Mutating a minibinder against an ArsR family transcriptional regulator

The starting design is a helical minibinder of 90 residues, set against an ArsR family transcriptional regulator from Thermoprotei (the target sequence may be just one domain of that protein). All structures here are computed models, and the binding outcomes are predictions drawn from them, not measurements.

Target: MTSNIKKDFIERVLSSPGRYRVLKYLLINGGGNINKISRELDLSYSLVKKYLEEMISVGIVEEIRLGRTRYFTPVWTDPRLRILKELIDSEREE

Starting design: MDEELFDEMFLELDKMYKEIRAKLAKDENASDEVIELWEEAQELMSRFISSKNIEEAEKPFEKFFKIYEEIVELVEEEEEEKKKKKKKKK

Predicted starting complex, target first:
């Protein structure tokens, strides 16, 4: 049961505008911190933090500390993220 | 695109990326310059993933490698300056 949650998370993200926007931001920019993501997407700090923690728990996002700021990056070895990035890129090149 | 060559290039980038992460995780006082370079490295990783062919992939790959070298050098210089200041306080 719980192992299948990772397999279904991309579908859940694609059906959730807020989660999709956060993940898309990370894929386009290569990463971000909560304050920058919150400001640029006009989402509350707590909501962005919640979404990032969910993505960490399913293994598609990693966290690193940079000075006093926590920074979050896509797990690029996940082939689903590379495929999603390609789809996003194809829309933006127009 | 030559997927084997692309995958080999990606594995090298991922290795450098993990080395940068490890160095920065130890550096509680990373300078603004190091942080800006790391952010540029993240953008280059994203550009590499977006490459349609090996020709497009080579440029972000080479720039990432140069940024990796700069980050390593800057972190080491910051540590050497701290050691010199400790010795002068004798």
């Amino acid at each position: 049961m719980t192992s299948n949650i990772k397999k279904d998370f991309i579908e859940r993200v694609l059906s959730s505008p807020g989660r999709y926007r956060v993940l898309k931001y990370l894929l386009i920019n290569g990463g971000g911190n909560i304050n920058k993501i919150s400001r640029e997407l006009d989402l509350s700090y707590s909501l962005v933090k919640k979404y990032l923690e969910e993505m960490i728990s399913v293994g598609i996002v990693e966290e690193i500390r940079l000075g006093r700021t926590r920074y979050f990056t896509p797990v690029w070895t996940d082939p689903r993220l590379r495929i999603l990035k390609e789809l996003i890129d194809s829309e933006r090149e127009e | 695109m030559d997927e084997e060559l692309f995958d080999e290039m990606f594995l090298e980038l991922d290795k450098m990326y993990k080395e940068i992460r490890a160095k920065l995780a130890k550096d509680e006082n990373a300078s603004d310059e190091v942080i800006e370079l790391w952010e540029e490295a993240q953008e280059l990783m994203s550009r590499f993933i977006s490459s349609k062919n090996i020709e497009e992939a080579e440029k972000p790959f080479e720039k990432f490698f140069k940024i990796y070298e700069e980050i390593v050098e800057l972190v080491e210089e910051e540590e050497e300056e701290k050691k010199k200041k400790k010795k002068k306080k004798k």

The binder meets the target mainly through its first two helices. Its Tyr17, Arg21, Leu24, Trp38 and Glu39 lie against target strands carrying Glu62, Ile64, Leu66, Tyr71 and Thr73. Its Phe10, Met45 and Ile49 gather around Trp76 in a target loop, while Ser46 and Ser50 hydrogen-bond to target helices. Each design below is made from, and compared with, the current lead, which at first is the starting design. Mutations always refer to the binder.

1. Asp7 in helix 1 grazes target Arg82, Glu39 in helix 2 rests on target Tyr71, and the loop residue Lys52 forms a salt bridge with target Glu93. What does D7S+E39K+K52L do? Result: Predicted binding is reduced, and the model cannot place the binder reliably. Losing the salt bridge or reversing the charge beside Tyr71 could be responsible, but the mutations cannot be judged separately.

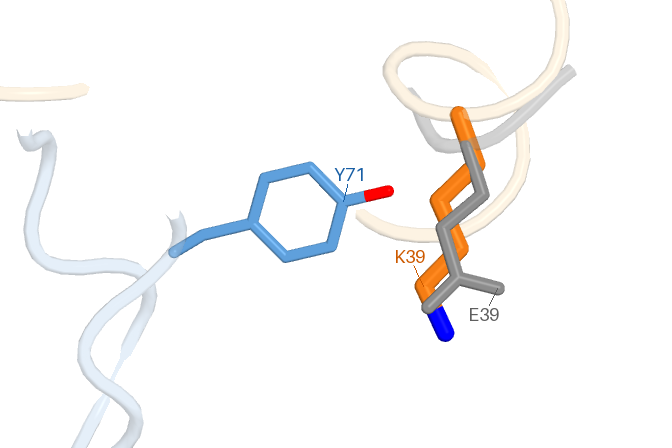
E39K beside target Tyr71, with the old side chain in gray, the new one in orange and the target residue in blue. Each close-up shows one of several predicted models, with close polar atoms joined by dashes; the text goes by what most predictions agree on, which may be fewer bonds.

2. Ser50 in helix 2 hydrogen-bonds to target Lys85 and Asp89. How does the longer polar side chain of S50Q fare? Result: It is predicted to impair binding, and the binder's position becomes uncertain. Glutamine can also form hydrogen bonds, so the likely problem is reach: serine's short hydroxyl may suit a gap too tight for a longer chain.

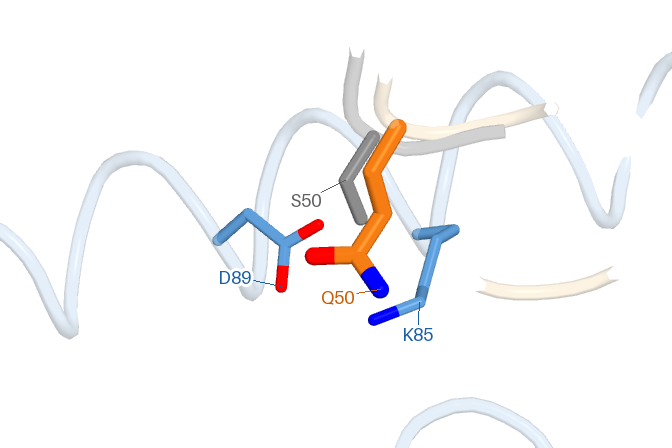
S50Q with target Lys85 and Asp89.

3. E39A+S50K shortens the side chain on target Tyr71 and puts a positive charge between target Lys85 and Asp89, the partners of Ser50. What follows? Result: The predicted effect is strongly negative, with no dependable binding arrangement. Lysine might pair with Asp89, but it is long and could be repelled by Lys85. This fits a need for a small residue at 50, although E39A may share the blame.

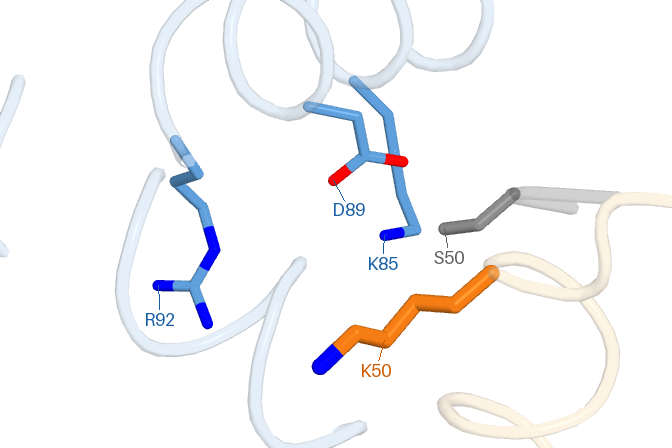
S50K with target Lys85, Asp89 and Arg92.

4. Leu24 in helix 1 lies against target Leu66, and Ile49 in helix 2 against target Trp76 and Arg82. What happens when L24N+I49Q makes both polar? Result: Predicted binding is reduced. Asn24 still meets Leu66 and Gln49 still meets Trp76, but Gln49 loses Arg82. Amides are probably poorer partners for these nonpolar surfaces, even where contact survives.

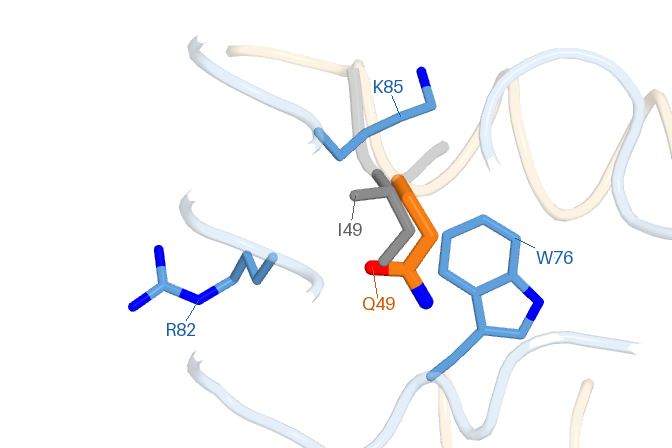
I49Q with target Trp76, Arg82 and Lys85.

5. Met45 in helix 2 sits against target Trp76. What is the effect of placing an aromatic ring there with M45Y? Result: Predicted binding is greatly improved, and this design becomes the current lead. Tyr45 keeps the Trp76 contact, and binder Tyr17 gains a hydrogen bond to target Glu62. As the only mutation, M45Y earns the credit. A broad, rigid ring plausibly fits against tryptophan better than flexible methionine does.

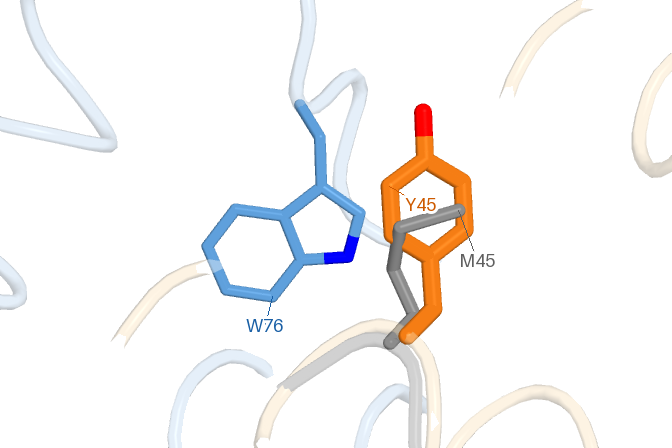
M45Y with target Trp76.

6. Leu24 contacts target Leu66, while Gln42 in helix 2 lies on target Gly30 and Thr73. Where does L24H+Q42L take the design? Result: The pair is predicted to be severely damaging. His24 leaves Leu66 and only brushes target Arg65, and Leu42 trades Gly30 for target Tyr71 while keeping Thr73. Binder Tyr17 picks up target Ile64, but Arg21 loses its hydrogen bond to the backbone of target Glu63, and Trp38 loses Tyr71. A more polar residue at 24 again seems a poor match for Leu66, though branching at 42 may also matter.

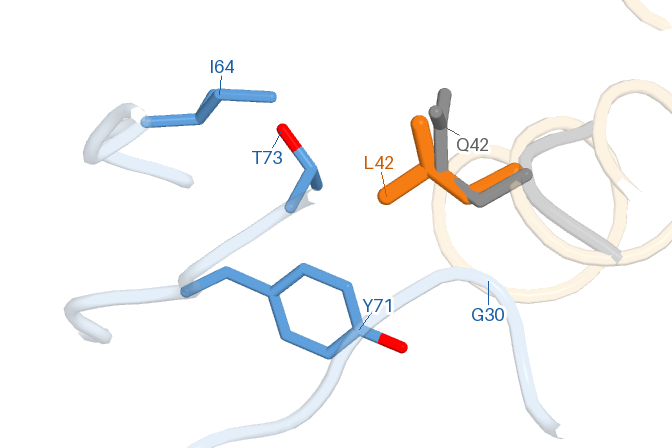
Q42L with target Gly30, Ile64, Tyr71 and Thr73.

7. Asp7 has no steady partner in the current lead. In helix 2, Ile35 grazes target Leu66, and Ser46 hydrogen-bonds to the backbone of target Leu27 and Ile28. What comes of D7Q+I35M+S46V? Result: Predicted binding is sharply reduced. Met35 settles on Leu66 and Gln7 skims target Arg82, but Val46 makes only glancing contacts. Binder Gln42 gains a hydrogen bond to the backbone of target Gly30, while Tyr17 and Arg21 lose hydrogen bonds to the strands. S46V is the likeliest cause, since valine has no hydroxyl to offer the target backbone.

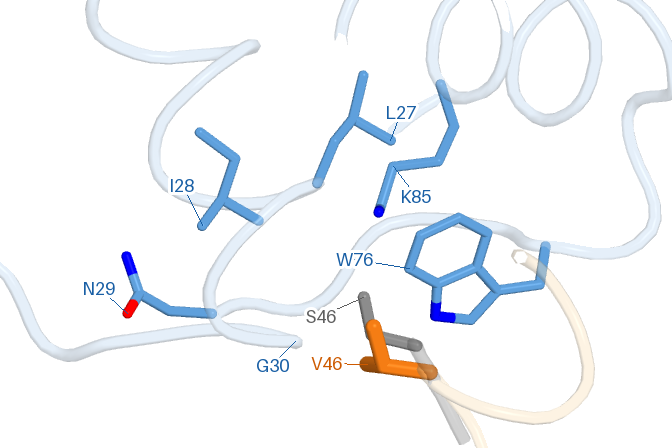
S46V with target Leu27, Ile28, Asn29, Gly30, Trp76 and Lys85.

8. Asp14 in helix 1 makes only light contact with target Thr77. How does D14F change the picture? Result: This single mutation is predicted to impair binding severely, and the model finds no reliable placement. The ring may crowd the target loop, or the aspartate's charge may matter in a way its slight contact does not reveal.

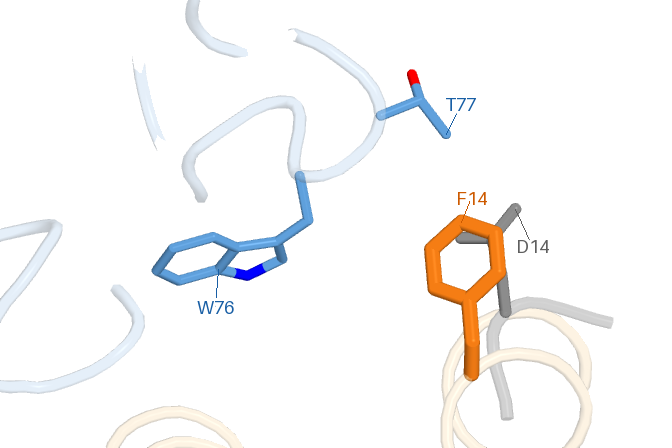
D14F with target Trp76 and Thr77.

9. Asp14 lies near target Thr77, Tyr17 in helix 1 hydrogen-bonds to target Glu62 and Thr73, and Gln42 covers target Gly30 and Thr73. What should be expected of D14H+Y17H+Q42R? Result: The predicted effect is strongly negative, and the complex is no longer well defined. A ring again replaces Asp14, histidine lacks tyrosine's reach, and arginine brings bulk and charge into the middle of the interface. Any of these could be responsible.

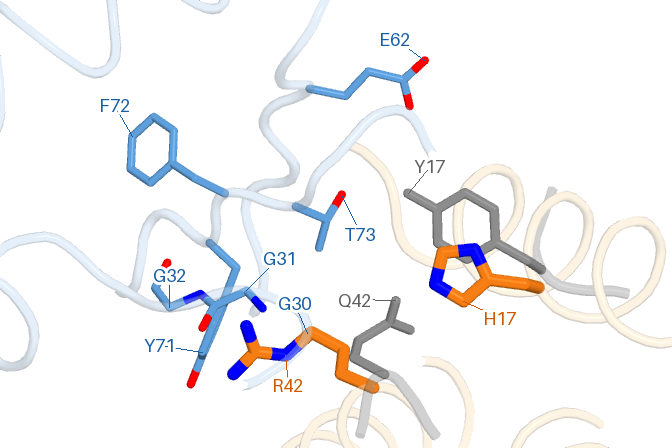
Q42R and Y17H with target Gly30, Gly31, Gly32, Glu62, Tyr71, Phe72 and Thr73.

10. Y17H+I35M+E39L alters the residues facing the target's Glu62 and Thr73, its Leu66, and its Tyr71, respectively. How does this combination perform? Result: Predicted binding is greatly reduced, with no trustworthy arrangement of the two chains. Leucine might seem a natural partner for an aromatic ring, but it cannot accept a hydrogen bond from tyrosine's hydroxyl as glutamate can. That is one possible explanation among the three changes.

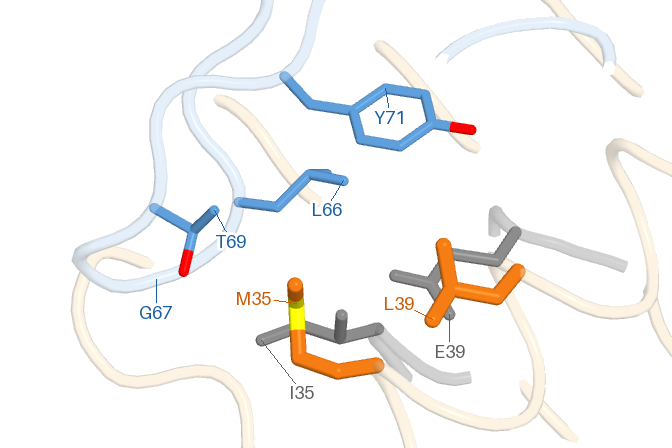
I35M and E39L with target Leu66, Gly67, Thr69 and Tyr71.

11. Glu39 rests on target Tyr71, and Lys52 pairs with target Glu93. What does E39L+K52E bring? Result: It is predicted to be highly damaging, and the binder's placement is again uncertain. Glu52 would turn an attraction to Glu93 into a repulsion. Lysine, alanine and leucine at 39 have now all appeared in poorer designs, which suggests that glutamate is useful there, though it was never changed alone.

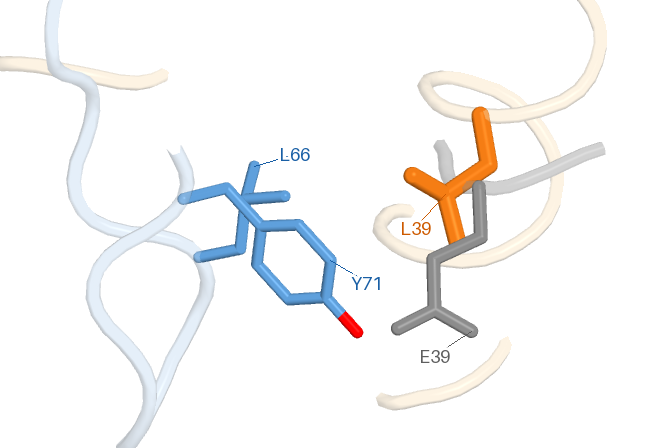
E39L with target Leu66 and Tyr71.

12. Trp38 in helix 2 spans target Ile64, Leu66 and Tyr71, Gln42 lies on target Gly30 and Thr73, and binder Lys82 in helix 3 has no steady target contact. What is the outcome of W38F+Q42M+K82E? Result: The set is predicted to improve binding and becomes the current lead, with M45Y retained. Phe38 keeps Ile64 and Leu66 but gives up Tyr71, which Met42 adds to its own contacts. Binder Arg21 gains a hydrogen bond to Thr73 while packing less on target Glu62, and Tyr17 loses its hydrogen bonds to both. The smaller ring may make room for a slender, nonpolar methionine, but no mutation can be credited individually.

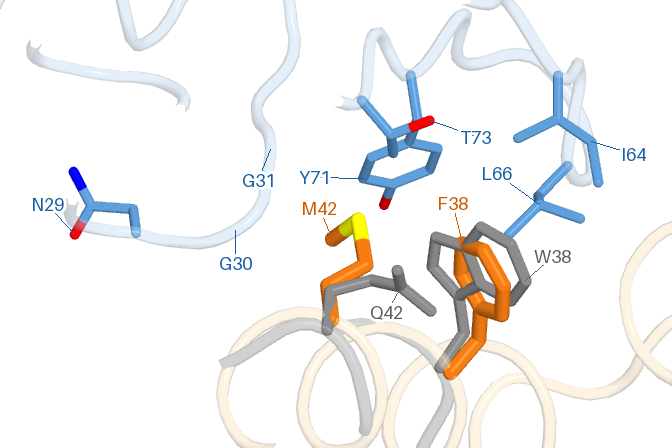
Q42M and W38F with target Asn29, Gly30, Gly31, Ile64, Leu66, Tyr71 and Thr73.

13. Ala25 in helix 1 just reaches target Ile64, and Arg47 in helix 2 has no steady partner on the target. What does A25S+R47A do to the design? Result: The pair is predicted to be advantageous, and both mutations join the current lead. Ser25 still only skims Ile64 and Ala47 remains out of contact, while binder Met42 now also meets target Gly31. A subtle shift in seating is possible, but the contacts do not really explain the gain.

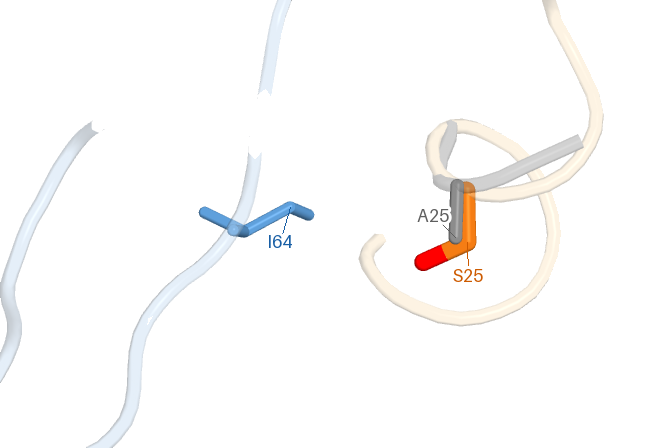
A25S with target Ile64.

14. Asp14 grazes target Thr77, whereas Leu44 in helix 2 and Lys83 in helix 3 make no steady target contact. How does D14Y+L44I+K83A compare? Result: Predicted binding is greatly reduced. Tyr14 packs against Thr77, and Ile44 and Ala83 stay clear of the target. Binder Phe38 gains target Tyr71, and Ser46 gains a backbone hydrogen bond involving target Lys85. However, Ile35 loses its packing on Tyr71, Glu39 its hydrogen bond to Tyr71, and Met42 its contact with target Gly31. A ring at 14 may nudge the whole binder out of position.

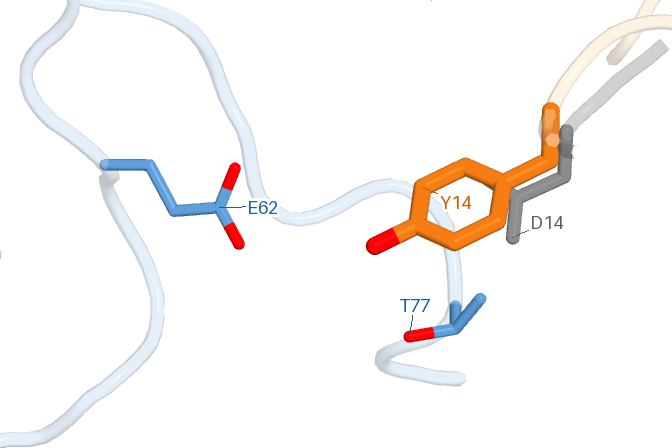
D14Y with target Glu62 and Thr77.

15. D14Y+E28D combines the same change near target Thr77 with a shortening of Glu28, a loop residue with no steady target contact. What is the effect? Result: It is predicted to impair binding markedly. Tyr14 again lies on Thr77, and Asp28 forms a salt bridge with target Arg65. Binder Tyr17, Phe38 and Glu43 also gain contacts, but Phe10 loses target Arg82, Arg21 its hydrogen bond to target Thr73, and Ile35 its packing on target Tyr71. The ring at 14 is the likely cause, given D14F, and the new contacts evidently do not compensate.

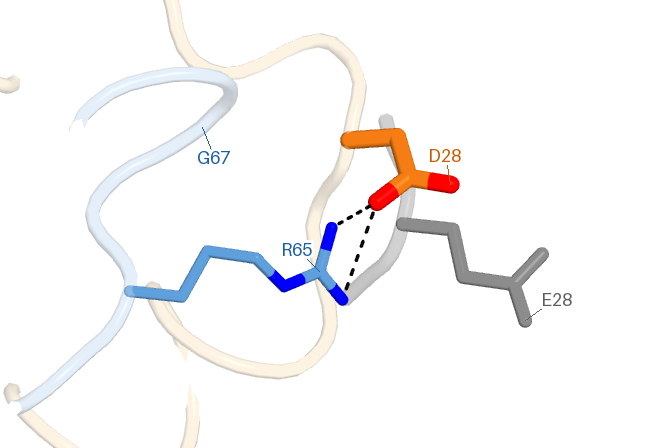
E28D with target Arg65 and Gly67.

16. Lys84 in helix 3 has no steady contact with the target. What does K84A do? Result: Predicted binding is essentially unchanged, and the current lead is kept. Ala84 makes no steady contact either, as expected of a position away from the interface.

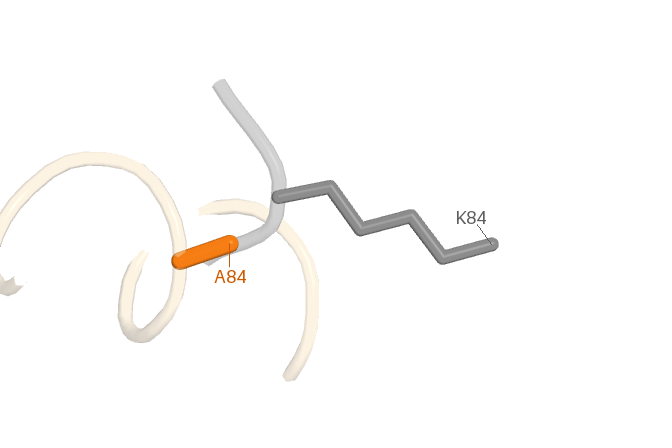
K84A, with no target residue near enough to be drawn.

The best design overall is design 13, which carries A25S+W38F+Q42M+M45Y+R47A+K82E. Its predicted binding is greatly improved over the start, and its interface is modeled with confidence.

Final design: MDEELFDEMFLELDKMYKEIRAKLSKDENASDEVIELFEEAMELYSAFISSKNIEEAEKPFEKFFKIYEEIVELVEEEEEEEKKKKKKKK

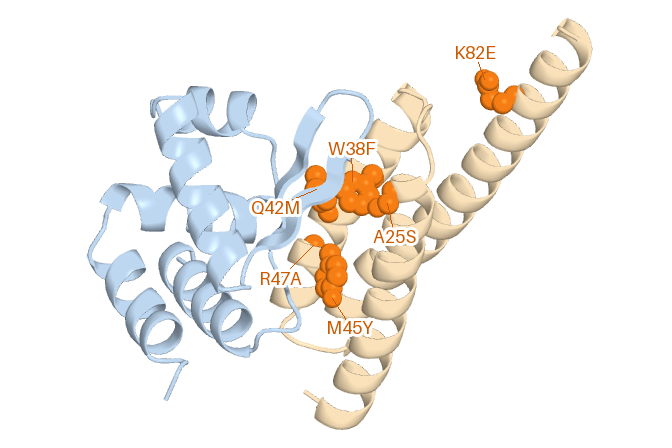
The whole final complex, with the target in pale blue, the binder in pale orange and the side chains that differ from the start as orange spheres.

For this target, the predictions favor a binder that covers two largely nonpolar patches. At target Trp76 and Arg82, they favor tyrosine at binder position 45, the clearest single gain, supported by Ile49 and Phe10. Across target Ile64, Leu66 and Tyr71, they favor nonpolar side chains such as Leu24, Ile35, Phe38 and Met42, with Met42 also reaching the target's glycine-rich loop.

The favored polar contacts come from small hydroxyls at binder positions 46 and 50, facing the backbone of target Leu27 and Ile28 and the Lys85 and Asp89 pair. Binder Arg21 adds a salt bridge to target Glu62 and a hydrogen bond to Thr73, and Glu39 hydrogen-bonds to target Tyr71.

The predictions argue most directly against rings at binder position 14 and long side chains at 50. On the weaker evidence of combined mutations, they also disfavor polar residues at 24 and 49, valine at 46, histidine at 17, leucine or arginine at 42, and replacing Glu39 or Lys52.